Biochemist: The target is a BsuPI-related putative proteinase inhibitor from Ectobacillus, possibly a single domain of it: MYTFEVEARPQGSQLEVRLILTNTSENRLIMTFPSSQQFEVIISAKERQVYKYSADKMFSQALTKVELEPGETKVWKAVWKYDIPGAKEKSYKVLAELQPIEVNDESVKSGIFQKVLLVGGAKQEQ

The starting minibinder is: EERYLIRIRDSPDAERILREVIRFLRRRGIRFRPFREGRDFYVEFVGRGFEFVDEDGDVEMFRL

Predicted structure:
């Protein structure tokens, strides 16, 4: 038992995407990931990718784990800094997912830790 | 493009980290020069910087 939420927060010239997992059960939640990459965020405009969290990062190729006690919350963050002159589309699709291979010794079903948001575009087109 | 130096500190993971850095640069077609100084490994390259995620502080990147 857990809640998984995704938030997209405009912050001037950037968009912060937060992946939020809370252990709502009475037992420890243990997630195992295949590398140090635990999540992904992809942002698209008109089906064209404009941002991918992992694109400029090197991840350790060792298993990693996240452990949450009952009631504990973990947040993962990605920040998309708009290109200069900034974001120009009216809307963006944000796909955000956690990428564990196991949760409490069970294989993870596809799509369980995934959300898709539609986010309004840049404030100004002048 | 900018010049960077990667320093990989001597540790049980150093050779693994070095291999991963080299693979990452090769996959992106970036030319690089590996060398060793003292107990540490170094990799110098010209290109765009990138971030190491969740390493134990055993690897650093410096803009030259």
């Amino acid at each position: 038992m857990y809640t998984f939420e995704v938030e997209a927060r405009p912050q001037g010239s950037q968009l912060e995407v937060r992946l939020i997992l809370t252990n709502t059960s009475e037992n420890r939640l243990i997630m195992t990931f295949p590398s140090s990459q635990q999540f992904e965020v992809i942002i698209s405009a008109k089906e064209r990718q404009v941002y991918k969290y992992s694109a400029d990062k090197m991840f350790s190729q060792a298993l990693t784990k996240v452990e949450l006690e009952p009631g504990e919350t973990k947040v993962w963050k990605a920040v998309w800094k708009y290109d200069i002159p900034g974001a120009k589309e009216k809307s963006y699709k944000v796909l955000a997912e956690l990428q564990p291979i196991e949760v409490n010794d069970e294989s993870v079903k596809s799509g369980i830790f995934q959300k898709v948001l539609l986010v309004g575009g840049a404030k100004q087109e002048q | 493009e900018e010049r960077y130096l990667i320093r990989i500190r001597d540790s049980p993971d150093a050779e693994r980290i070095l291999r991963e850095v080299i693979r990452f640069l090769r996959r992106r077609g970036i030319r690089f020069r590996p060398f060793r100084e003292g107990r540490d490994f170094y990799v110098e390259f010209v290109g765009r910087g990138f971030e190491f995620v969740d390493e134990d502080g055993d690897v650093e990147m410096f803009r030259l």

Structural biologist: Every structure and outcome we discuss is computed, not measured.

Biochemist: The first variant changes the binder from D to N at position 13, E to R at 37, F to L at 41 and E to D at 55. How does it fare?

Structural biologist: It ranks far worse, with no reliable docked arrangement. Binder E55 only grazes target S60 beforehand, and the other positions make no steady contact, so the contacts don't explain the drop. The start remains the working design.

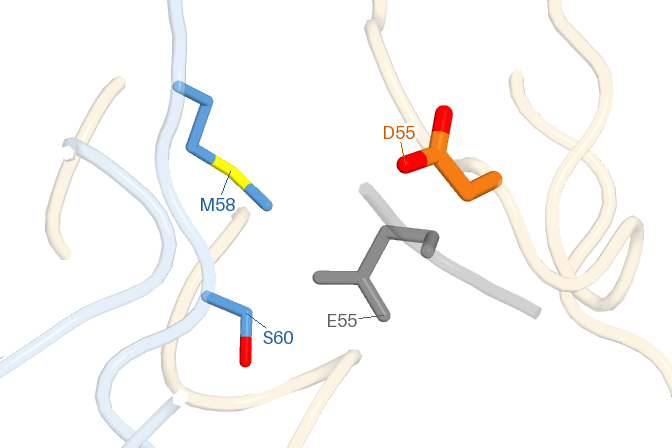
E to D at 55, overlaid on the earlier pose near target M58 and S60, with the old side chain gray, the new one orange and target residues blue. Dashes in these pictures mark polar contacts in a single prediction; a bond that most other predictions lack is treated as absent in the text.

Biochemist: What about R to K at position 16 with E to L at 51?

Structural biologist: Predicted affinity decreases sharply, and the binder's placement becomes uncertain. Originally, its helical R16 hydrogen-bonds to target S60, while its strand residue E51 pairs backbones with target D56 and M58 and rests against K57. Lysine may not reproduce arginine's bond, and leucine removes a negative charge beside K57; either could matter.

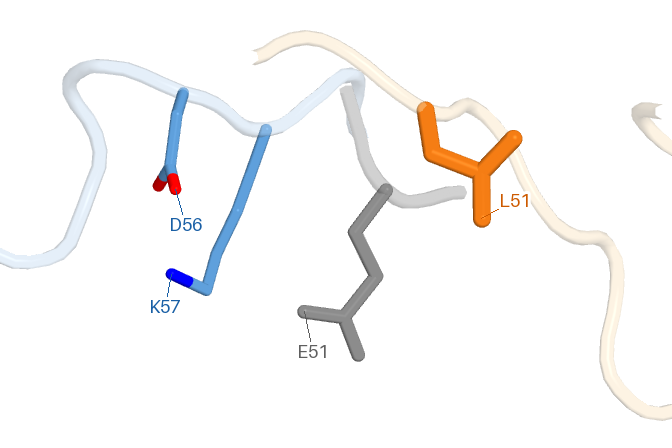
E to L at 51, overlaid on the earlier pose beside target D56 and K57.

Biochemist: And F to Y at position 24, F to I at 52, E to F at 55 and G to E at 57?

Structural biologist: That variant is inferior by the score and has no dependable pose. In the working design, binder F24 on the helix and F52 on the strand both touch target M58, with F24 also reaching K57. Changing them alongside two loop residues leaves the cause open.

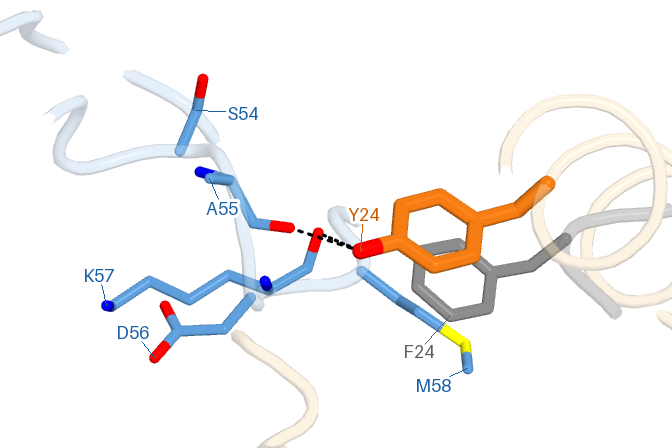
F to Y at 24, with target S54 through M58.

Biochemist: What do E to Y at position 55 and M to I at 61 do?

Structural biologist: They are predicted to be beneficial, and both enter the working design. Where the binder's loop glutamate merely brushed target S60, tyrosine lies against M58, F59 and S60 and hydrogen-bonds to the F59 backbone. A broad ring with a polar tip suits that mix of greasy side chains and exposed backbone. Binder position 61 makes no steady contact either way, so tyrosine is the likelier contributor, though it isn't tested alone.

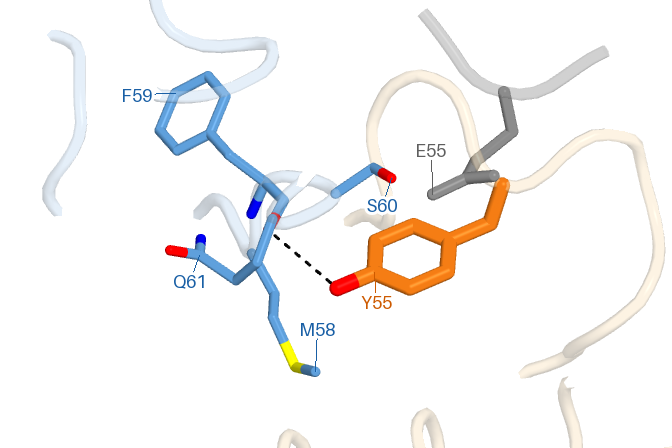
E to Y at 55, with target M58, F59, S60 and Q61.

Biochemist: How about G to S at position 47 and D to E at 58?

Structural biologist: The pair ranks worse and is dropped. Neither binder loop position steadily touches the target, before or after. Yet binder E20 loses its packing with target Q61, and binder F50 with target D56, suggesting an indirect effect through loop shape.

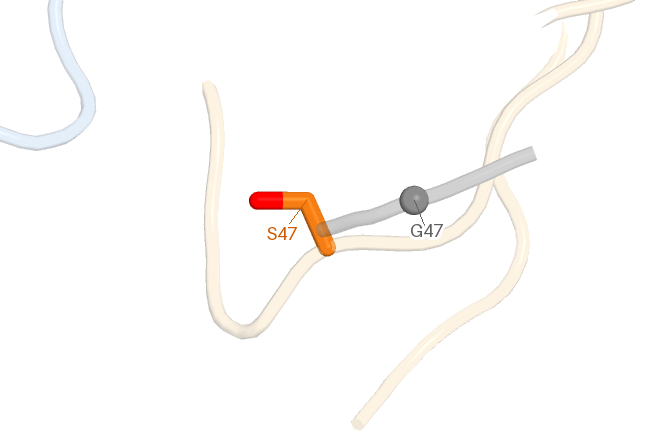
G to S at 47, with no target residue near enough to draw.

Biochemist: Take D to E at position 13, F to Y at 24, F to I at 52 and D to G at 54.

Structural biologist: Predicted affinity decreases. Binder Y24 keeps the ring's contacts with target K57 and M58 and adds a hydrogen bond to the K57 backbone. However, binder I52 hardly reaches M58, and G54 gives up the aspartate's packing against target S36. Position 13 stays clear of the target. Lost packing may outweigh the new bond here, and the working design stands.

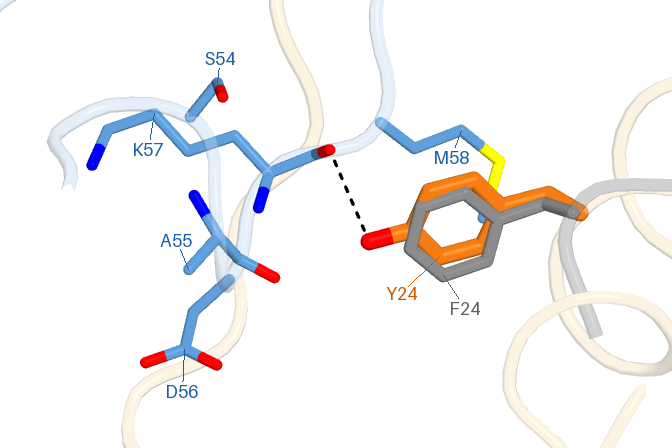
F to Y at 24, alongside target S54 through M58.

Biochemist: What happens with V to I at position 21, Y to P at 55, D to L at 58 and L to R at 64?

Structural biologist: The combination is predicted to be strongly deleterious, leaving no trustworthy complex. Proline cannot supply the aromatic surface or hydroxyl of binder Y55, and isoleucine adds bulk where binder V21 meets target M58. Both are plausible causes; binder positions 58 and 64 have no steady contacts to lose.

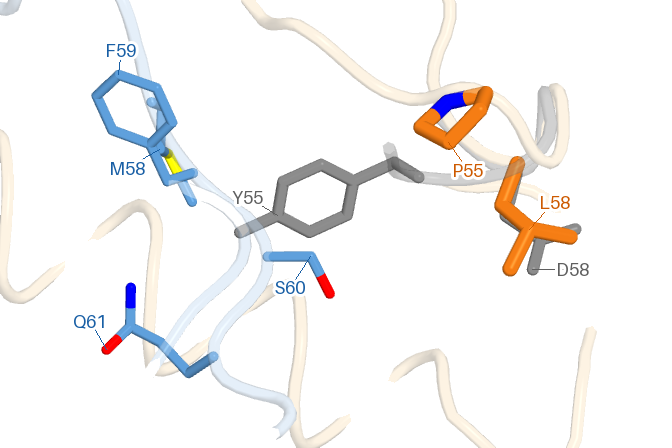
Y to P at 55 and D to L at 58, overlaid on the earlier pose near target M58 through Q61.

Biochemist: And R to M at position 16 with E to A at 20?

Structural biologist: It ranks far worse, without a convincing pose. In the working design, binder R16 only skims target S60, while E20 lies against Q61. The mutations strip two charged side chains from a helix face beside polar target residues, which may be the problem.

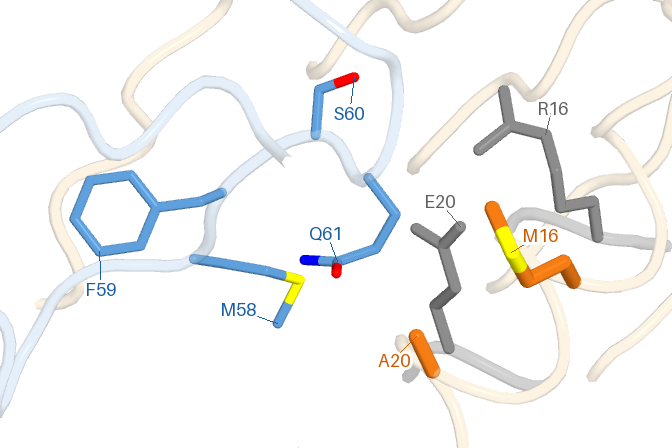
E to A at 20 and R to M at 16, with target M58 through Q61.

Biochemist: Consider F to M at position 24, F to V at 50, V to K at 53 and Y to F at 55.

Structural biologist: Predicted affinity decreases greatly, and no clear binding mode emerges. All these binder positions contact target M58 in the working design, V53 through its backbone. The variant removes two rings, puts a positive charge where valine meets target K57 and F59, and deletes the tyrosine hydroxyl. Their effects can't be separated.

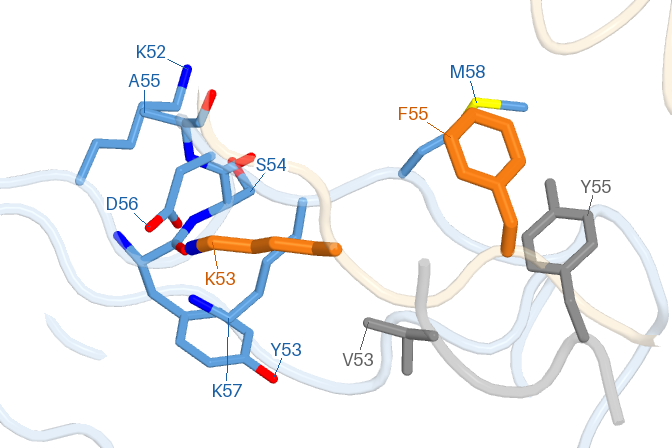
V to K at 53 and Y to F at 55, overlaid on the earlier pose with target K52 through M58.

Biochemist: What of F to Y at position 24, R to P at 48, G to Y at 49 and D to G at 54?

Structural biologist: This variant is superior by the score and becomes the working design. Binder Y24 again adds a hydrogen bond to the target K57 backbone while retaining its packing. Binder G54 loosens contact with target S36, P48 makes no steady contact, and Y49 just brushes target D56, as glycine did. The mutations at 24 and 54 also appear together in a variant that ranks worse, so context matters. Perhaps replacing flexible glycine at 49 and adding proline steadies that loop.

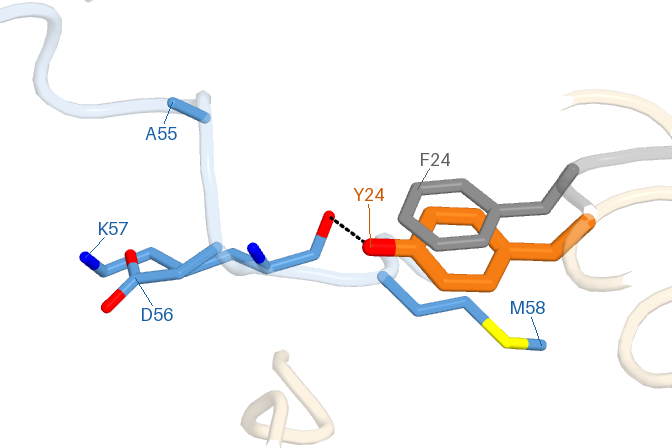
F to Y at 24, with target A55, D56, K57 and M58.

Biochemist: How do R to M at position 16, E to G at 20, E to P at 51 and Y to S at 55 compare?

Structural biologist: They are predicted to be severely damaging, and the pose is unresolved. In the working design, binder E51 forms a salt bridge with target K57, despite the like charge of D56 nearby. Proline lacks both that charge and the backbone NH used in strand pairing. Serine at 55 forfeits the ring, while glycine at 20 removes the side chain touching target Q61 and may weaken the helix. Any of these could contribute.

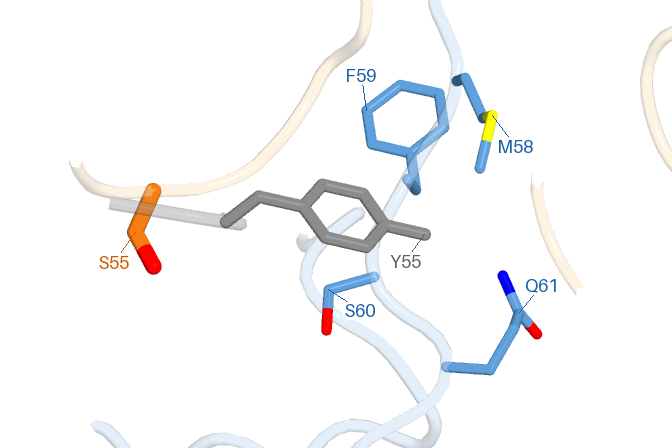
Y to S at 55, overlaid on the earlier pose near target M58 through Q61.

Biochemist: What about I to L at position 17, V to T at 21 and F to I at 52?

Structural biologist: Predicted affinity increases, and all three join the working design. Binder T21 and I52 both sit against target M58, as their predecessors did, while L17 makes no steady contact. Binder Y55 gains a hydrogen bond to the target S60 backbone. Isoleucine at 52 hardly reached M58 in an earlier setting, so its fit seems to depend on its neighbors, and no single mutation earns the credit.

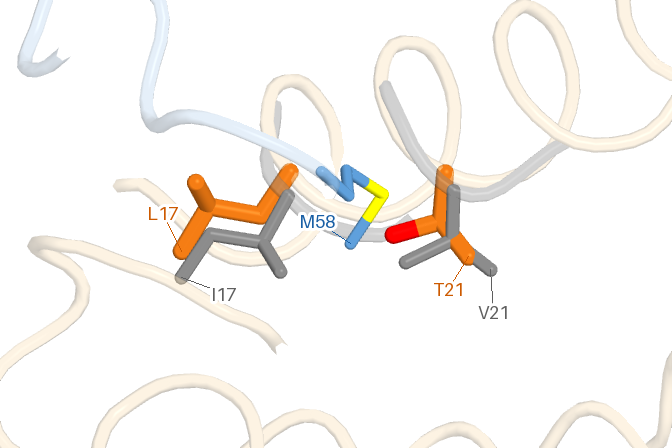
V to T at 21 and I to L at 17, with target M58.

Biochemist: And Y to F at position 24 with V to N at 53?

Structural biologist: That ranks worse. Binder F24 still packs but cannot hydrogen-bond to the target K57 backbone. Binder N53 keeps the strand pairing and adds a bond to target S36, yet loses valine's packing against K57. Elsewhere, binder R28 gains a bond to the target A55 backbone, and Y55 loses its bond to S60. The new polar contacts apparently don't cover the losses.

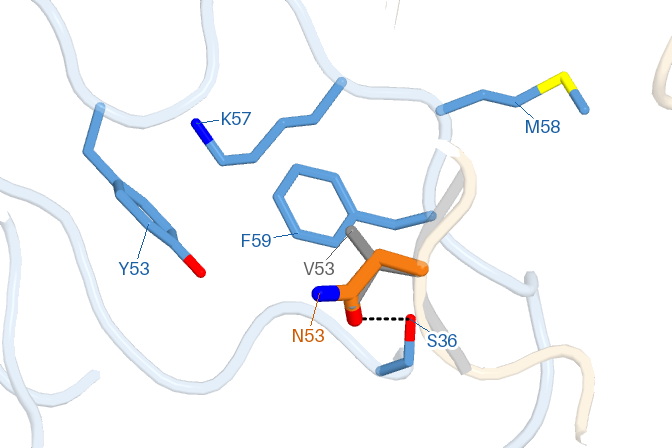
V to N at 53, with target S36, Y53, K57, M58 and F59.

Biochemist: How does E to D at position 20 with Y to M at 49 do?

Structural biologist: It is markedly inferior by the score. The shorter binder D20 only grazes target Q61 and its neighbors, and M49 loses the faint contact with target D56. Both interface tyrosines suffer too: binder Y24 loses its bond to target K57, and Y55 its bond and packing with F59. That suggests the binder seats differently.

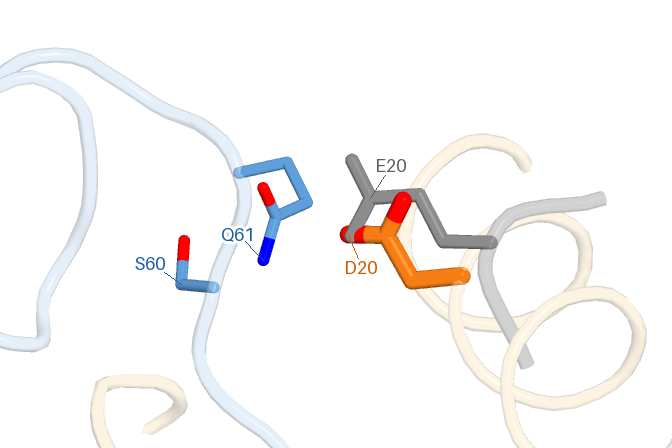
E to D at 20, with target S60 and Q61.

Biochemist: What about Y to F at position 49 and V to T at 53?

Structural biologist: They are predicted to be highly deleterious. Binder F49 brushes target D56 just as tyrosine does. Binder T53 preserves the backbone bonds and F59 contact but, like asparagine, loses packing with target K57. Binder G54 gains a backbone bond to target S60 while Y55 loses its own. A nonpolar side chain may suit position 53, though these contacts hardly explain so large a drop.

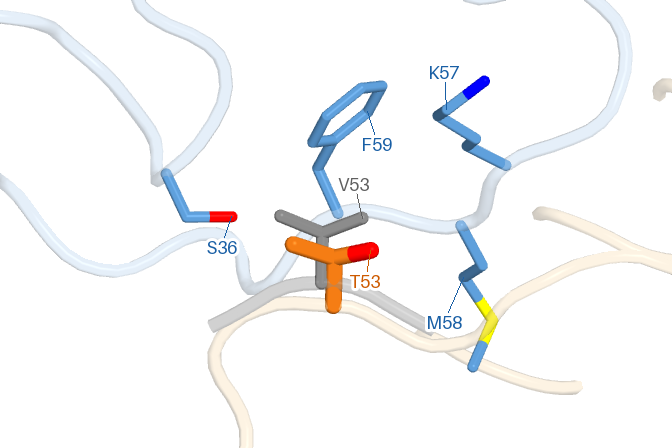
V to T at 53, with target S36, K57, M58 and F59.

Biochemist: And Y to F at position 24, G to D at 54 and Y to P at 55?

Structural biologist: The variant ranks far worse. Binder P55 touches target S36 instead of covering M58, F59 and S60, and both tyrosines' hydrogen bonds disappear. Binder D54 now packs and bonds with target S60, and R28 bonds to the target A55 backbone, but these seem poor substitutes.

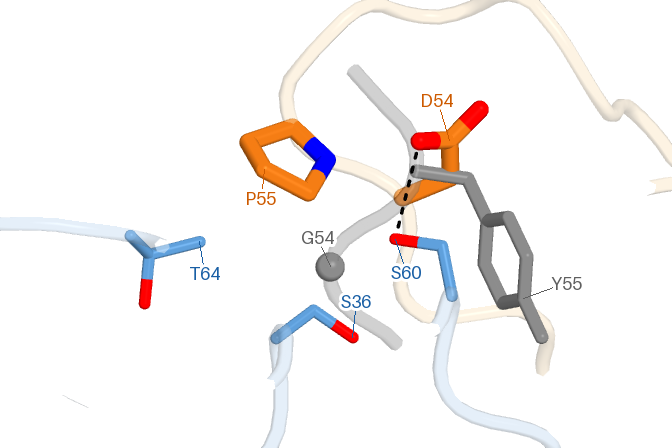
Y to P at 55 and G to D at 54, with the old binder overlaid on the new pose near target S36, S60 and T64.

Biochemist: Which design is best overall?

Structural biologist: The working design completed by L17, T21 and I52, which also carries Y24, P48, Y49, G54, Y55 and I61. It ranks far better than the start and has a confidently predicted interface: EERYLIRIRDSPDAERLLRETIRYLRRRGIRFRPFREGRDFYVEFVGPYFEIVGYDGDVEIFRL

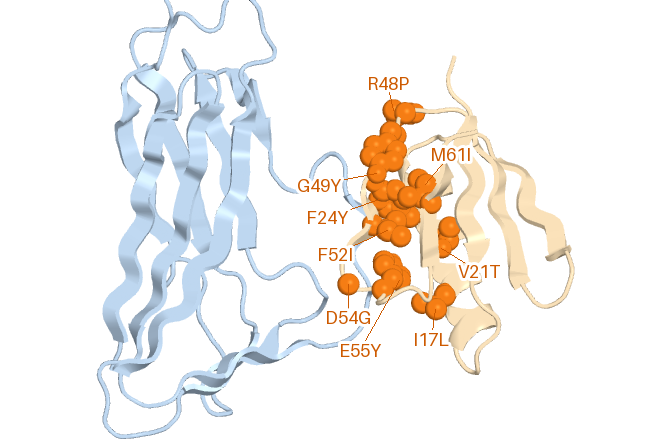
The whole final complex, with the target pale blue, the binder pale orange and side chains that differ from the start as orange spheres.

Biochemist: So what does this target want from a binder?

Structural biologist: The predictions favor a strand that pairs, through binder positions 51 and 53, with the backbone of target D56, M58 and S60. Glutamate at 51 complements target K57, and nonpolar valine at 53 fits against K57 and F59. Binder T21, Y24, F50, I52 and Y55 cluster around target M58, offering largely nonpolar surfaces. Tyrosines at 24 and 55 combine that packing with hydrogen bonds to the target backbone, and glutamate at 20 has the length to reach target Q61.

The predictions disfavor variants with proline at 51 or 55, polar replacements at 53, shorter side chains at 20, or loss of either interface tyrosine. Since every mutation comes with others, these preferences are inferences from combinations.